# Designing a minibinder against a DUF2513 protein

The target is a DUF2513 domain-containing protein from Bacillota.

Target sequence: MKLNFDRVRFLLLDIEENIPLNHFKEFNSQESEDDVYTLKKLIEAGFINATVSNFMDGNTTIYVKELTYNGHEFLNNIRNPKAVEHTKNVLKEIGSASLQIMSQVASEFMMKQLGL

Starting binder sequence: NILDAEEVEIAIKTTNIIQAIEKSGVTEKVKEKLKETKKLLRKGELIEALREVKKVYPEVIEELKKQ

The predicted pose of the binder on its target:
């Protein structure tokens, strides 16, 4: 499986908007294997706080709590439509779906926009 | 589903019990009985799911004694 930038951005926005303080949203692989994969990568990158339960039958459940500090910063860099368009173009040109590359590209674009 | 802290604790506890049973070396007969607990978890019936998985304990214990 590989990451989809639009799905990464959607999930981060969903977590920010729809999970109240001290609450959790349940995701499971029977509803979406792609979303569970995406959330696992977001956890590994340190962008969300969540609890993962892997079952031996191959099913996975994730209870997502919140965006981390770094998750908020990443999301802020990809709110801007120009940053989204730029990041997608770079990912397409180099054939990458890595969160590390998504984060780096979006951050560098926004720094240039702000004259830093 | 949106869960508060008490609800997620019940869900995680039940999940940890399921995982422990699955890793314990019990037969597929016992693992098959976990399907009802998993169904209850998916429905958000968290107290019922915890109660259901505990009903599997006697069979887990019996099978582990035979090892």
């Amino acid at each position: 499986m590989k990451l989809n930038f639009d799905r990464v951005r959607f999930l981060l926005l969903d977590i920010e908007e729809n999970i109240p303080l001290n609450h959790f949203k349940e995701f499971n692989s029977q509803e979406s294997e792609d979303d569970v994969y995406t959330l696992k990568k977001l956890i590994e990158a340190g962008f969300i706080n969540a609890t993962v339960s892997n079952f031996m039958d191959g099913n996975t459940t994730i209870y997502v709590k919140e965006l981390t500090y770094n998750g908020h910063e990443f999301l802020n860099n990809i709110r801007n439509p120009k940053a989204v368009e730029h990041t997608k173009n770079v990912l397409k040109e180099i054939g990458s779906a890595s969160l590390q590359i998504m984060s780096q590209v979006a951050s560098e674009f926004m720094m240039k926009q702000l004259g830093l | 589903n949106i869960l508060d802290a008490e609800e997620v604790e019940i869900a995680i506890k039940t999940t940890n019990i399921i995982q422990a049973i699955e890793k314990s070396g019990v037969t597929e007969k016992v693992k098959e009985k976990l399907k009802e607990t998993k169904k209850l978890l998916r429905k958000g019936e968290l107290i019922e799911a915890l109660r259901e998985v505990k009903k599997v304990y006697p069979e887990v214990i019996e099978e582990l004694k035979k090892q």

All structures and outcomes here are computed predictions, not laboratory measurements.

## The helices facing the target's strands

When you put Thr15Ile into the binder, predicted affinity for the target rises. Thr15, in the binder's first helix, rests against target Ser53 and Phe55. Isoleucine keeps both contacts and also reaches target Tyr63, and its larger, wholly nonpolar side chain probably suits these aromatic neighbours better. Elsewhere, binder Val8 leaves target Tyr63, and binder Arg42 trades a hydrogen bond with target Gln30 for packing against target Asn28. This becomes the working design.

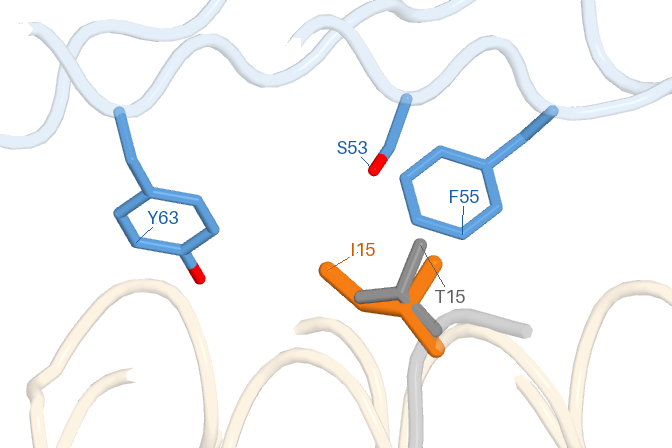
Thr15Ile is shown with the old side chain in gray, the new one in orange, and target Ser53, Phe55 and Tyr63 in blue. Each close-up shows one of several predicted models, with close polar atoms joined by dashes; the description keeps to bonds found in a majority of the models.

Here is the call for Val8Phe: predicted binding is sharply up. In the working design, this valine early in the first helix meets only target Phe24. Phenylalanine extends across target Phe24, Thr51 and Tyr63, so its broad ring likely covers nonpolar surface that valine leaves exposed. The mutation joins Thr15Ile in the working design.

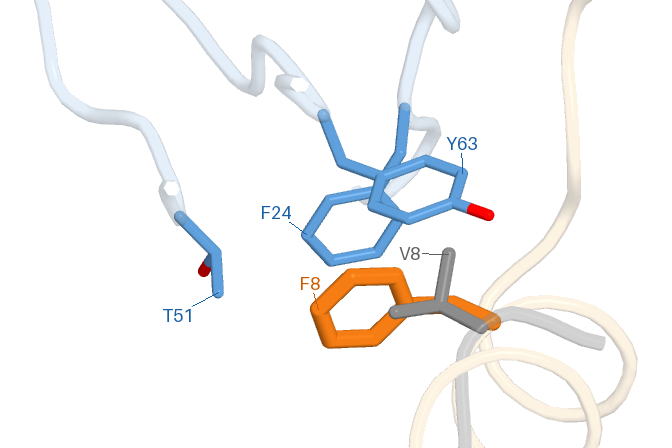
Val8Phe is shown with target Phe24, Thr51 and Tyr63.

Under Leu41Ile, modelled binding to the target is essentially unaffected. Leu41, in the binder's second helix, has no consistent target contact, and isoleucine only grazes target Tyr63, which binder Ala11 stops touching. Rearranging a hydrophobic side chain at the margin seems to offer little, so leucine stays.

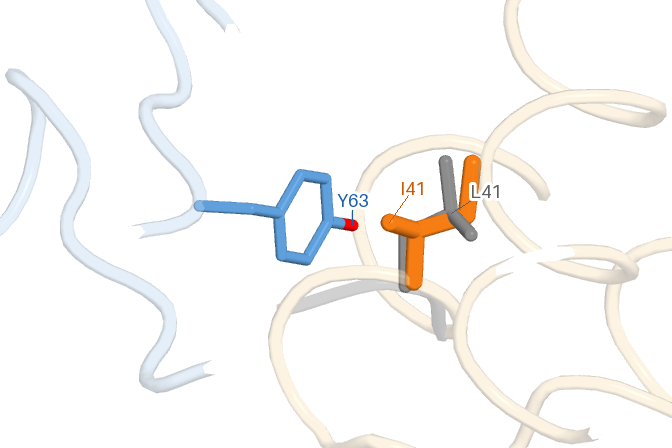
Leu41Ile is shown with target Tyr63.

Once Phe8Asp is in the sequence, affinity is expected to be far lower. The ring that covers target Phe24, Thr51 and Tyr63 is gone, and the binder can no longer be placed reliably. Aspartate is short and charged, so it plausibly both gives up the packing and resists burial among aromatic rings. The working design keeps Phe8.

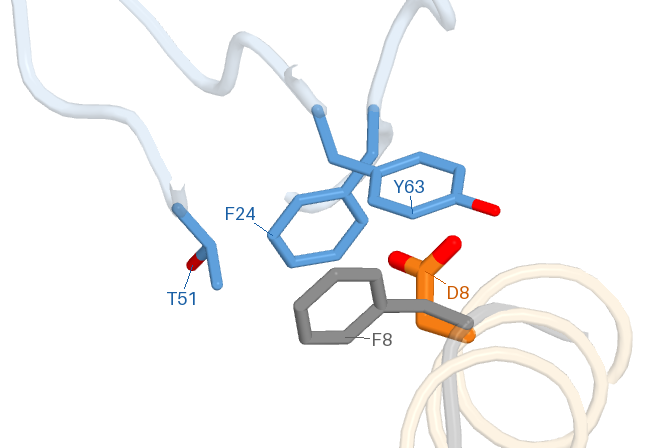
Phe8Asp is laid onto the earlier design's pose, with target Phe24, Thr51 and Tyr63.

## The N-terminal loop and the helical face

For the Asn1Ser design, the prediction is binding on a par with the working design. Either residue, at the start of the binder's N-terminal loop, forms a hydrogen bond with target Glu26. The bond joins the two backbones, which probably explains why the side chain matters so little. Asn1 remains.

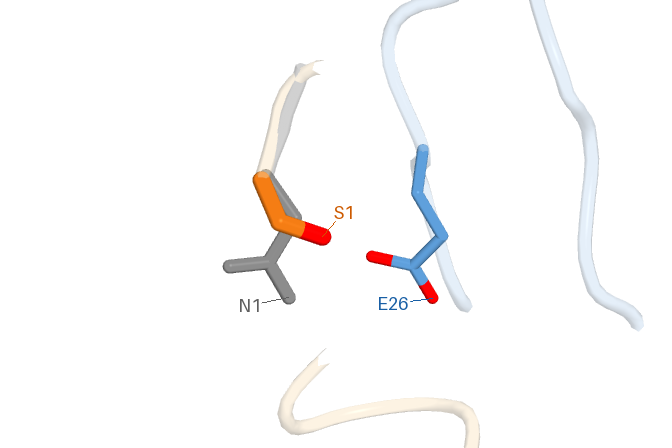
Asn1Ser is shown with target Glu26.

When you put Lys38Leu into the binder, predicted affinity falls. From the second helix, lysine lies against target Phe55 and forms a salt bridge with target Asp57. Leucine preserves the packing but has no charge to pair with the aspartate. Binder Phe8 also loses target Thr51, and binder Arg42 loses target Asn28, so the missing salt bridge is a likely cause but perhaps not the only one. Lys38 is retained.

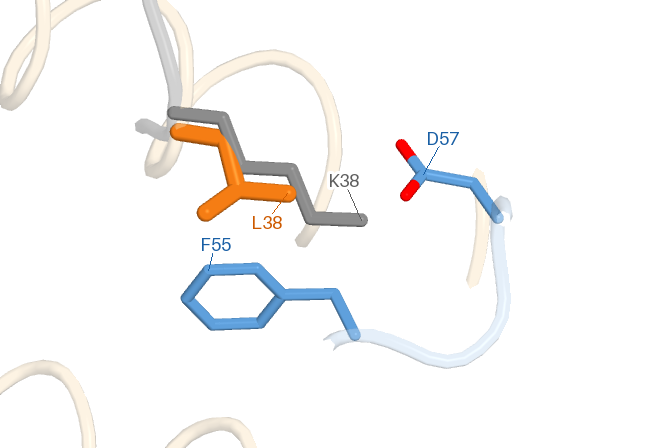
Lys38Leu is shown with target Phe55 and Asp57.

The call for Phe8Leu is that computed binding is down. Leucine still meets target Phe24 and Tyr63 but misses Thr51, and binder Ala11 loses its contact with target Tyr63. Being hydrophobic appears to do only part of the job at this position, since a smaller, branched side chain cannot cover the same surface as a flat ring. The mutation is dropped.

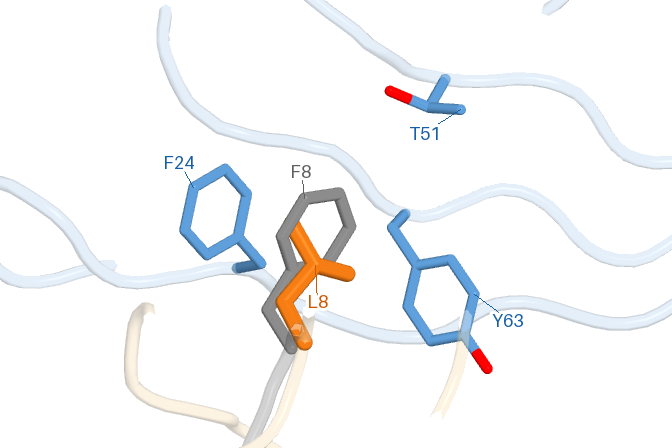
Phe8Leu is shown with target Phe24, Thr51 and Tyr63.

Under Leu3Ala, predicted binding is much worse. Leu3, in the binder's N-terminal loop, makes a backbone-to-backbone hydrogen bond with target Phe24 and leans on target Tyr63. With alanine, no dependable bound arrangement emerges. Alanine could in principle make the same backbone bond, which suggests that leucine's nonpolar bulk is needed to seat the loop. Leu3 stays.

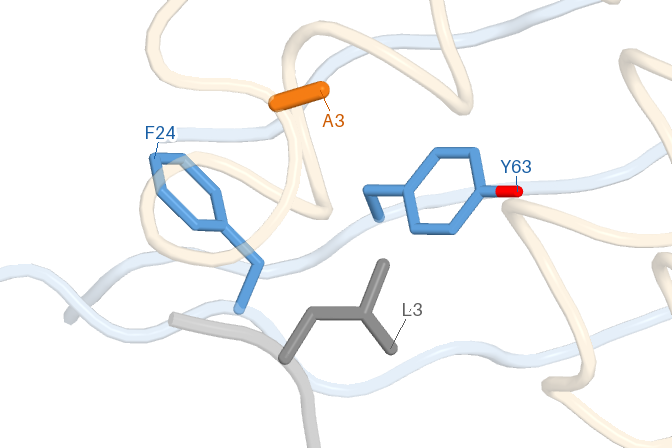
Leu3Ala is laid onto the earlier design's pose, with target Phe24 and Tyr63.

## Beside the target's Met56 loop

Once Glu22Leu is in the sequence, modelled affinity is much lower. Glu22, late in the binder's first helix, lies against target Phe55 and Met56 and forms a hydrogen bond with the Met56 backbone. Leucine's side chain cannot make that bond and only brushes the methionine, while binder Arg42 loses target Asn28 and Gln30. A site with hydrophobic neighbours can apparently still need a polar group, and the working design keeps its glutamate.

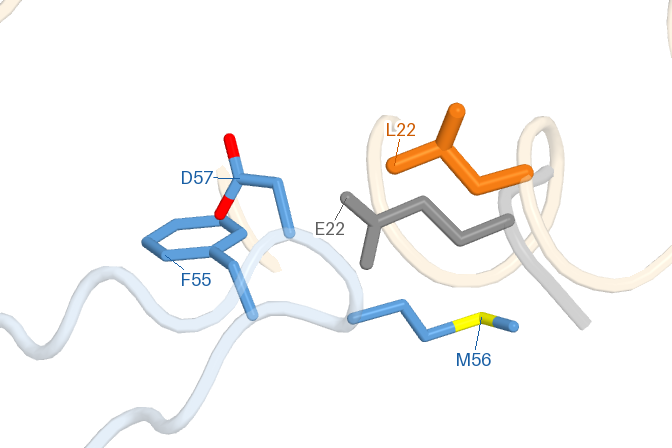
Glu22Leu is shown with target Phe55, Met56 and Asp57.

For the Glu22Tyr design, the computed result is a large loss of binding relative to the working design. Tyrosine packs against target Met56 but lacks both the backbone hydrogen bond and the contact with target Phe55. Binder Arg42 gains a hydrogen bond to target Gln30 and loses target Asn28. Taken with leucine, this suggests that bulk cannot replace glutamate's combination of packing and a well-placed hydrogen bond acceptor. Glu22 again stays.

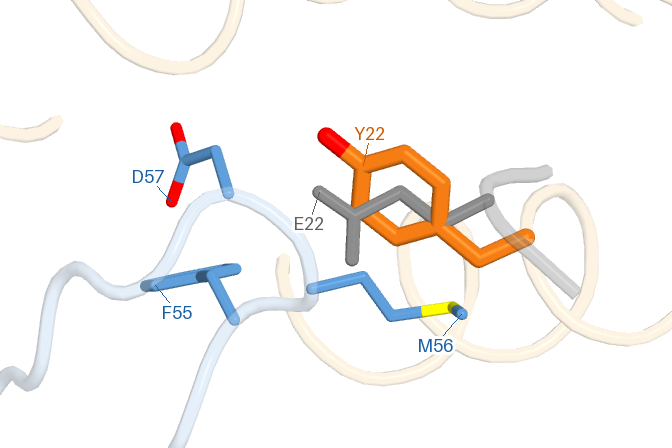
Glu22Tyr is shown with target Phe55, Met56 and Asp57.

## Around target Phe24 and Tyr63

When you put Ala5Ile into the binder, predicted affinity falls steeply. Alanine, near the start of the first helix, lightly touches target Asn22 and Phe24. Isoleucine presses more firmly on that asparagine, and binder Arg42 gains a hydrogen bond to target Gln30. These contacts do not explain the loss. A bulky, beta-branched residue may crowd the site or suit the helix poorly, and the mutation is not kept.

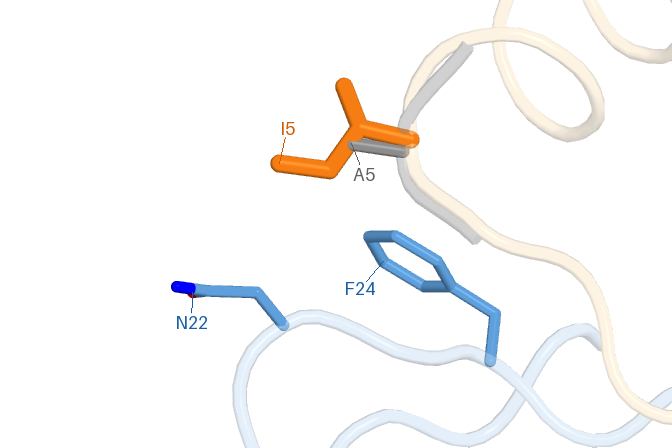
Ala5Ile is shown with target Asn22 and Phe24.

Here is the call for Phe8Tyr: predicted binding is about flat. Tyrosine keeps a ring against target Phe24 and Tyr63, and replaces the packing on target Thr51 with a hydrogen bond. The shared aromatic ring seems to be what counts, with the hydroxyl accommodated at no clear gain. The working design continues with phenylalanine.

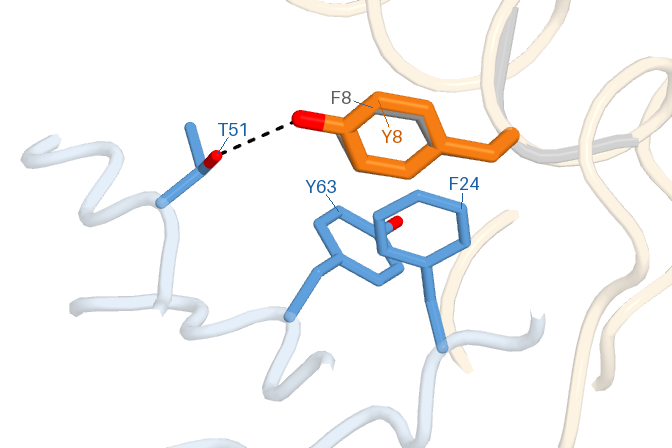
Phe8Tyr is shown with target Phe24, Thr51 and Tyr63.

Under Ile2Thr, modelled binding to the target is worse. Isoleucine, in the N-terminal loop, rests on target His23 and Lys25. Threonine keeps those neighbours and adds target Phe24, while binder Arg42 gains a hydrogen bond to target Gln30. However, binder Asn1 loses its backbone bond with target Glu26. The smaller, more polar residue may shift the loop enough to loosen its end, and Ile2 is retained.

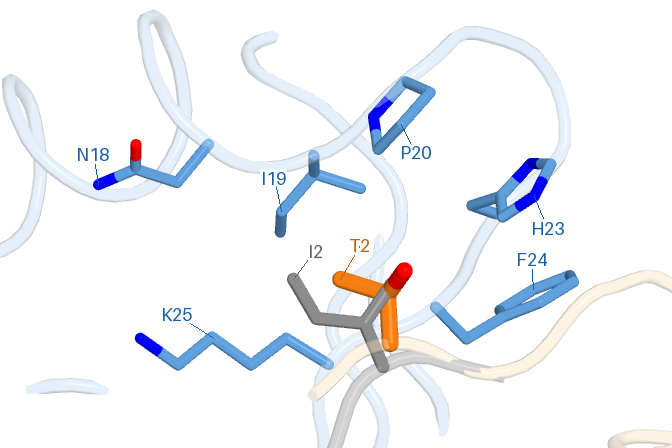
Ile2Thr is shown with nearby target residues, including His23, Phe24 and Lys25.

Once Asn1Gly is in the sequence, affinity is expected to be about unchanged. The backbone hydrogen bond to target Glu26 survives even with no side chain at all. Together with the serine design, this points to a position that contributes through its main chain. The working design is left as it is.

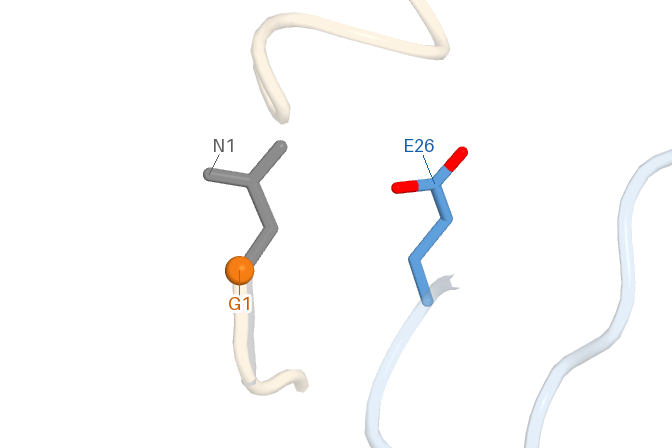
Asn1Gly is shown with target Glu26.

For the Ile12Leu design, predicted binding comes out level with the working design. Isoleucine, in the first helix, sits against target Tyr63, whereas leucine only skims target Thr51. Giving up this contact has no evident cost, so the exact shape of the nonpolar side chain seems secondary here. Ile12 remains.

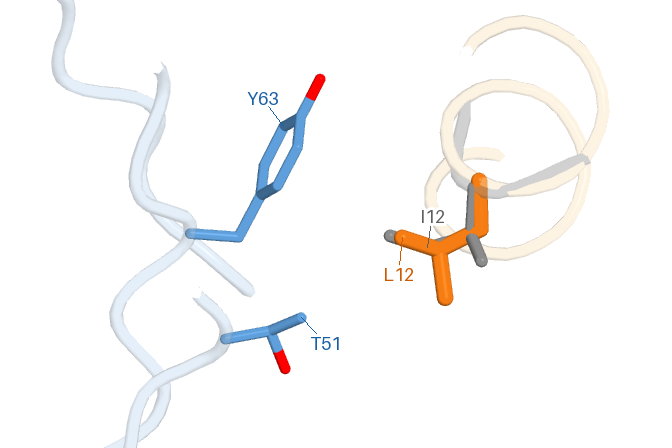
Ile12Leu is shown with target Thr51 and Tyr63.

When you put Phe8Ala into the binder, computed affinity drops sharply. A methyl group replaces the ring spanning target Phe24, Thr51 and Tyr63, and the binder's placement becomes uncertain. Because alanine adds no charge, removing the ring appears sufficient for a large loss, so the aspartate result need not be due to charge alone. Phe8 is kept.

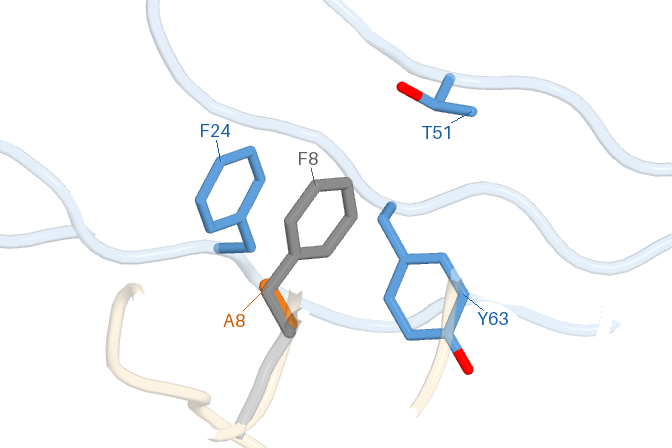
Phe8Ala is laid onto the earlier design's pose, with target Phe24, Thr51 and Tyr63.

## Along target Phe55 and Met56

The call for Lys23Arg is that modelled binding is essentially flat. At this position late in the first helix, both lysine and arginine make only glancing contact with target Met56. One long, positive side chain seems to serve as well as the other at the rim, and lysine stays.

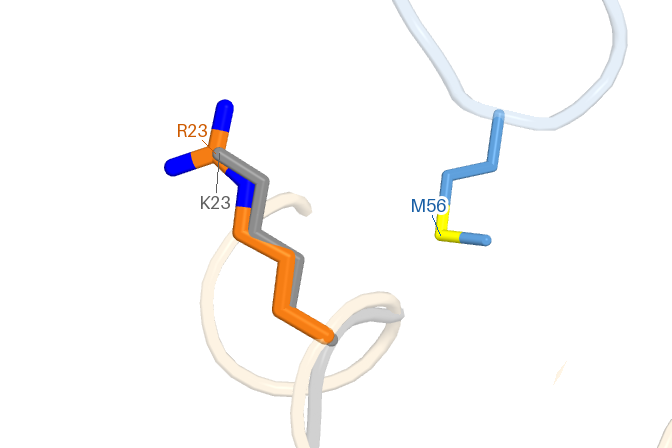
Lys23Arg is shown with target Met56.

Under Ile18Met, predicted binding is far worse. Both residues reach target Phe55 from the first helix, and binder Arg42 gains a hydrogen bond to target Gln30, so the contacts leave the loss unexplained. One possibility is that compact isoleucine fits the ring more snugly, while flexible methionine gives up more freedom on binding. The working design keeps Ile18.

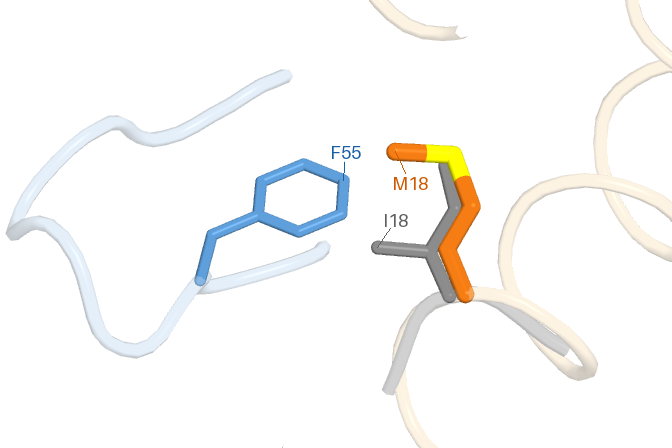
Ile18Met is shown with target Phe55.

Once Lys23Tyr is in the sequence, affinity is expected to be lower. Tyrosine settles against target Met56, which lysine only grazes, so lost target contact does not account for the result. Since arginine is tolerated, the position may favor a flexible, positively charged side chain over a rigid ring. The mutation is not carried forward.

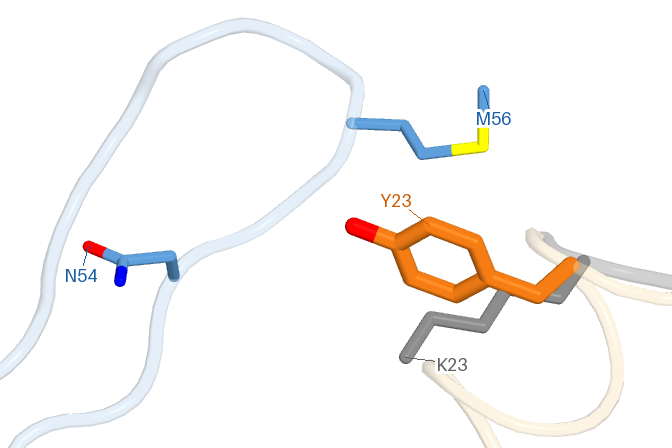
Lys23Tyr is shown with target Asn54 and Met56.

## The interface as a whole

The best design overall is Thr15Ile+Val8Phe. It is predicted to bind far better than the starting binder, and its interface is modelled with confidence.

Final binder sequence: NILDAEEFEIAIKTINIIQAIEKSGVTEKVKEKLKETKKLLRKGELIEALREVKKVYPEVIEELKKQ

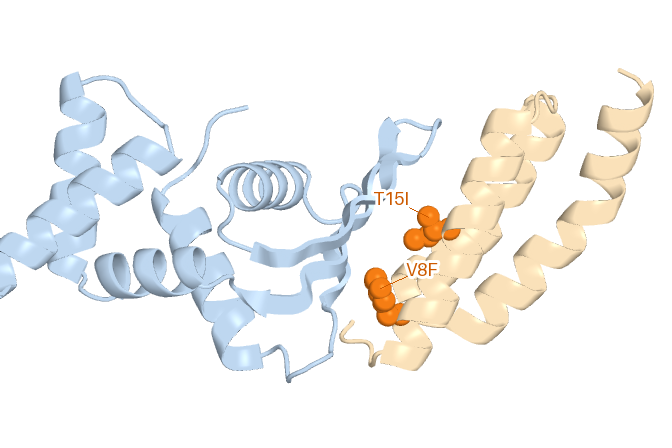
The whole final complex is shown with the target in pale blue, the binder in pale orange, and the changed side chains, Phe8 and Ile15, as orange spheres.

The predictions favor a binder that covers the target's aromatic residues Phe24, Phe55 and Tyr63 with well-fitted nonpolar side chains. Binder position 8 does best with an aromatic ring, either phenylalanine or tyrosine. Leucine is worse there, and valine, alanine and aspartate are much worse. The predictions also prefer leucine to alanine at binder position 3, isoleucine to threonine at positions 2 and 15, and isoleucine to methionine at position 18.

Beside that patch, they favor specific polar partners: binder Glu22 for the backbone of target Met56, and binder Lys38 for the charge of target Asp57. Binder position 1 appears to need only its backbone, while positions 12, 23 and 41 accept conservative swaps without benefit.

The changes to avoid, by these predictions, are shrinking the binder's nonpolar anchors, replacing its polar partners with hydrophobic residues, and putting isoleucine in place of the small Ala5 or a ring in place of Lys23. An added contact is not enough to recommend a mutation, since the hydrogen bond from binder Arg42 to target Gln30 reappears in several designs predicted to bind worse.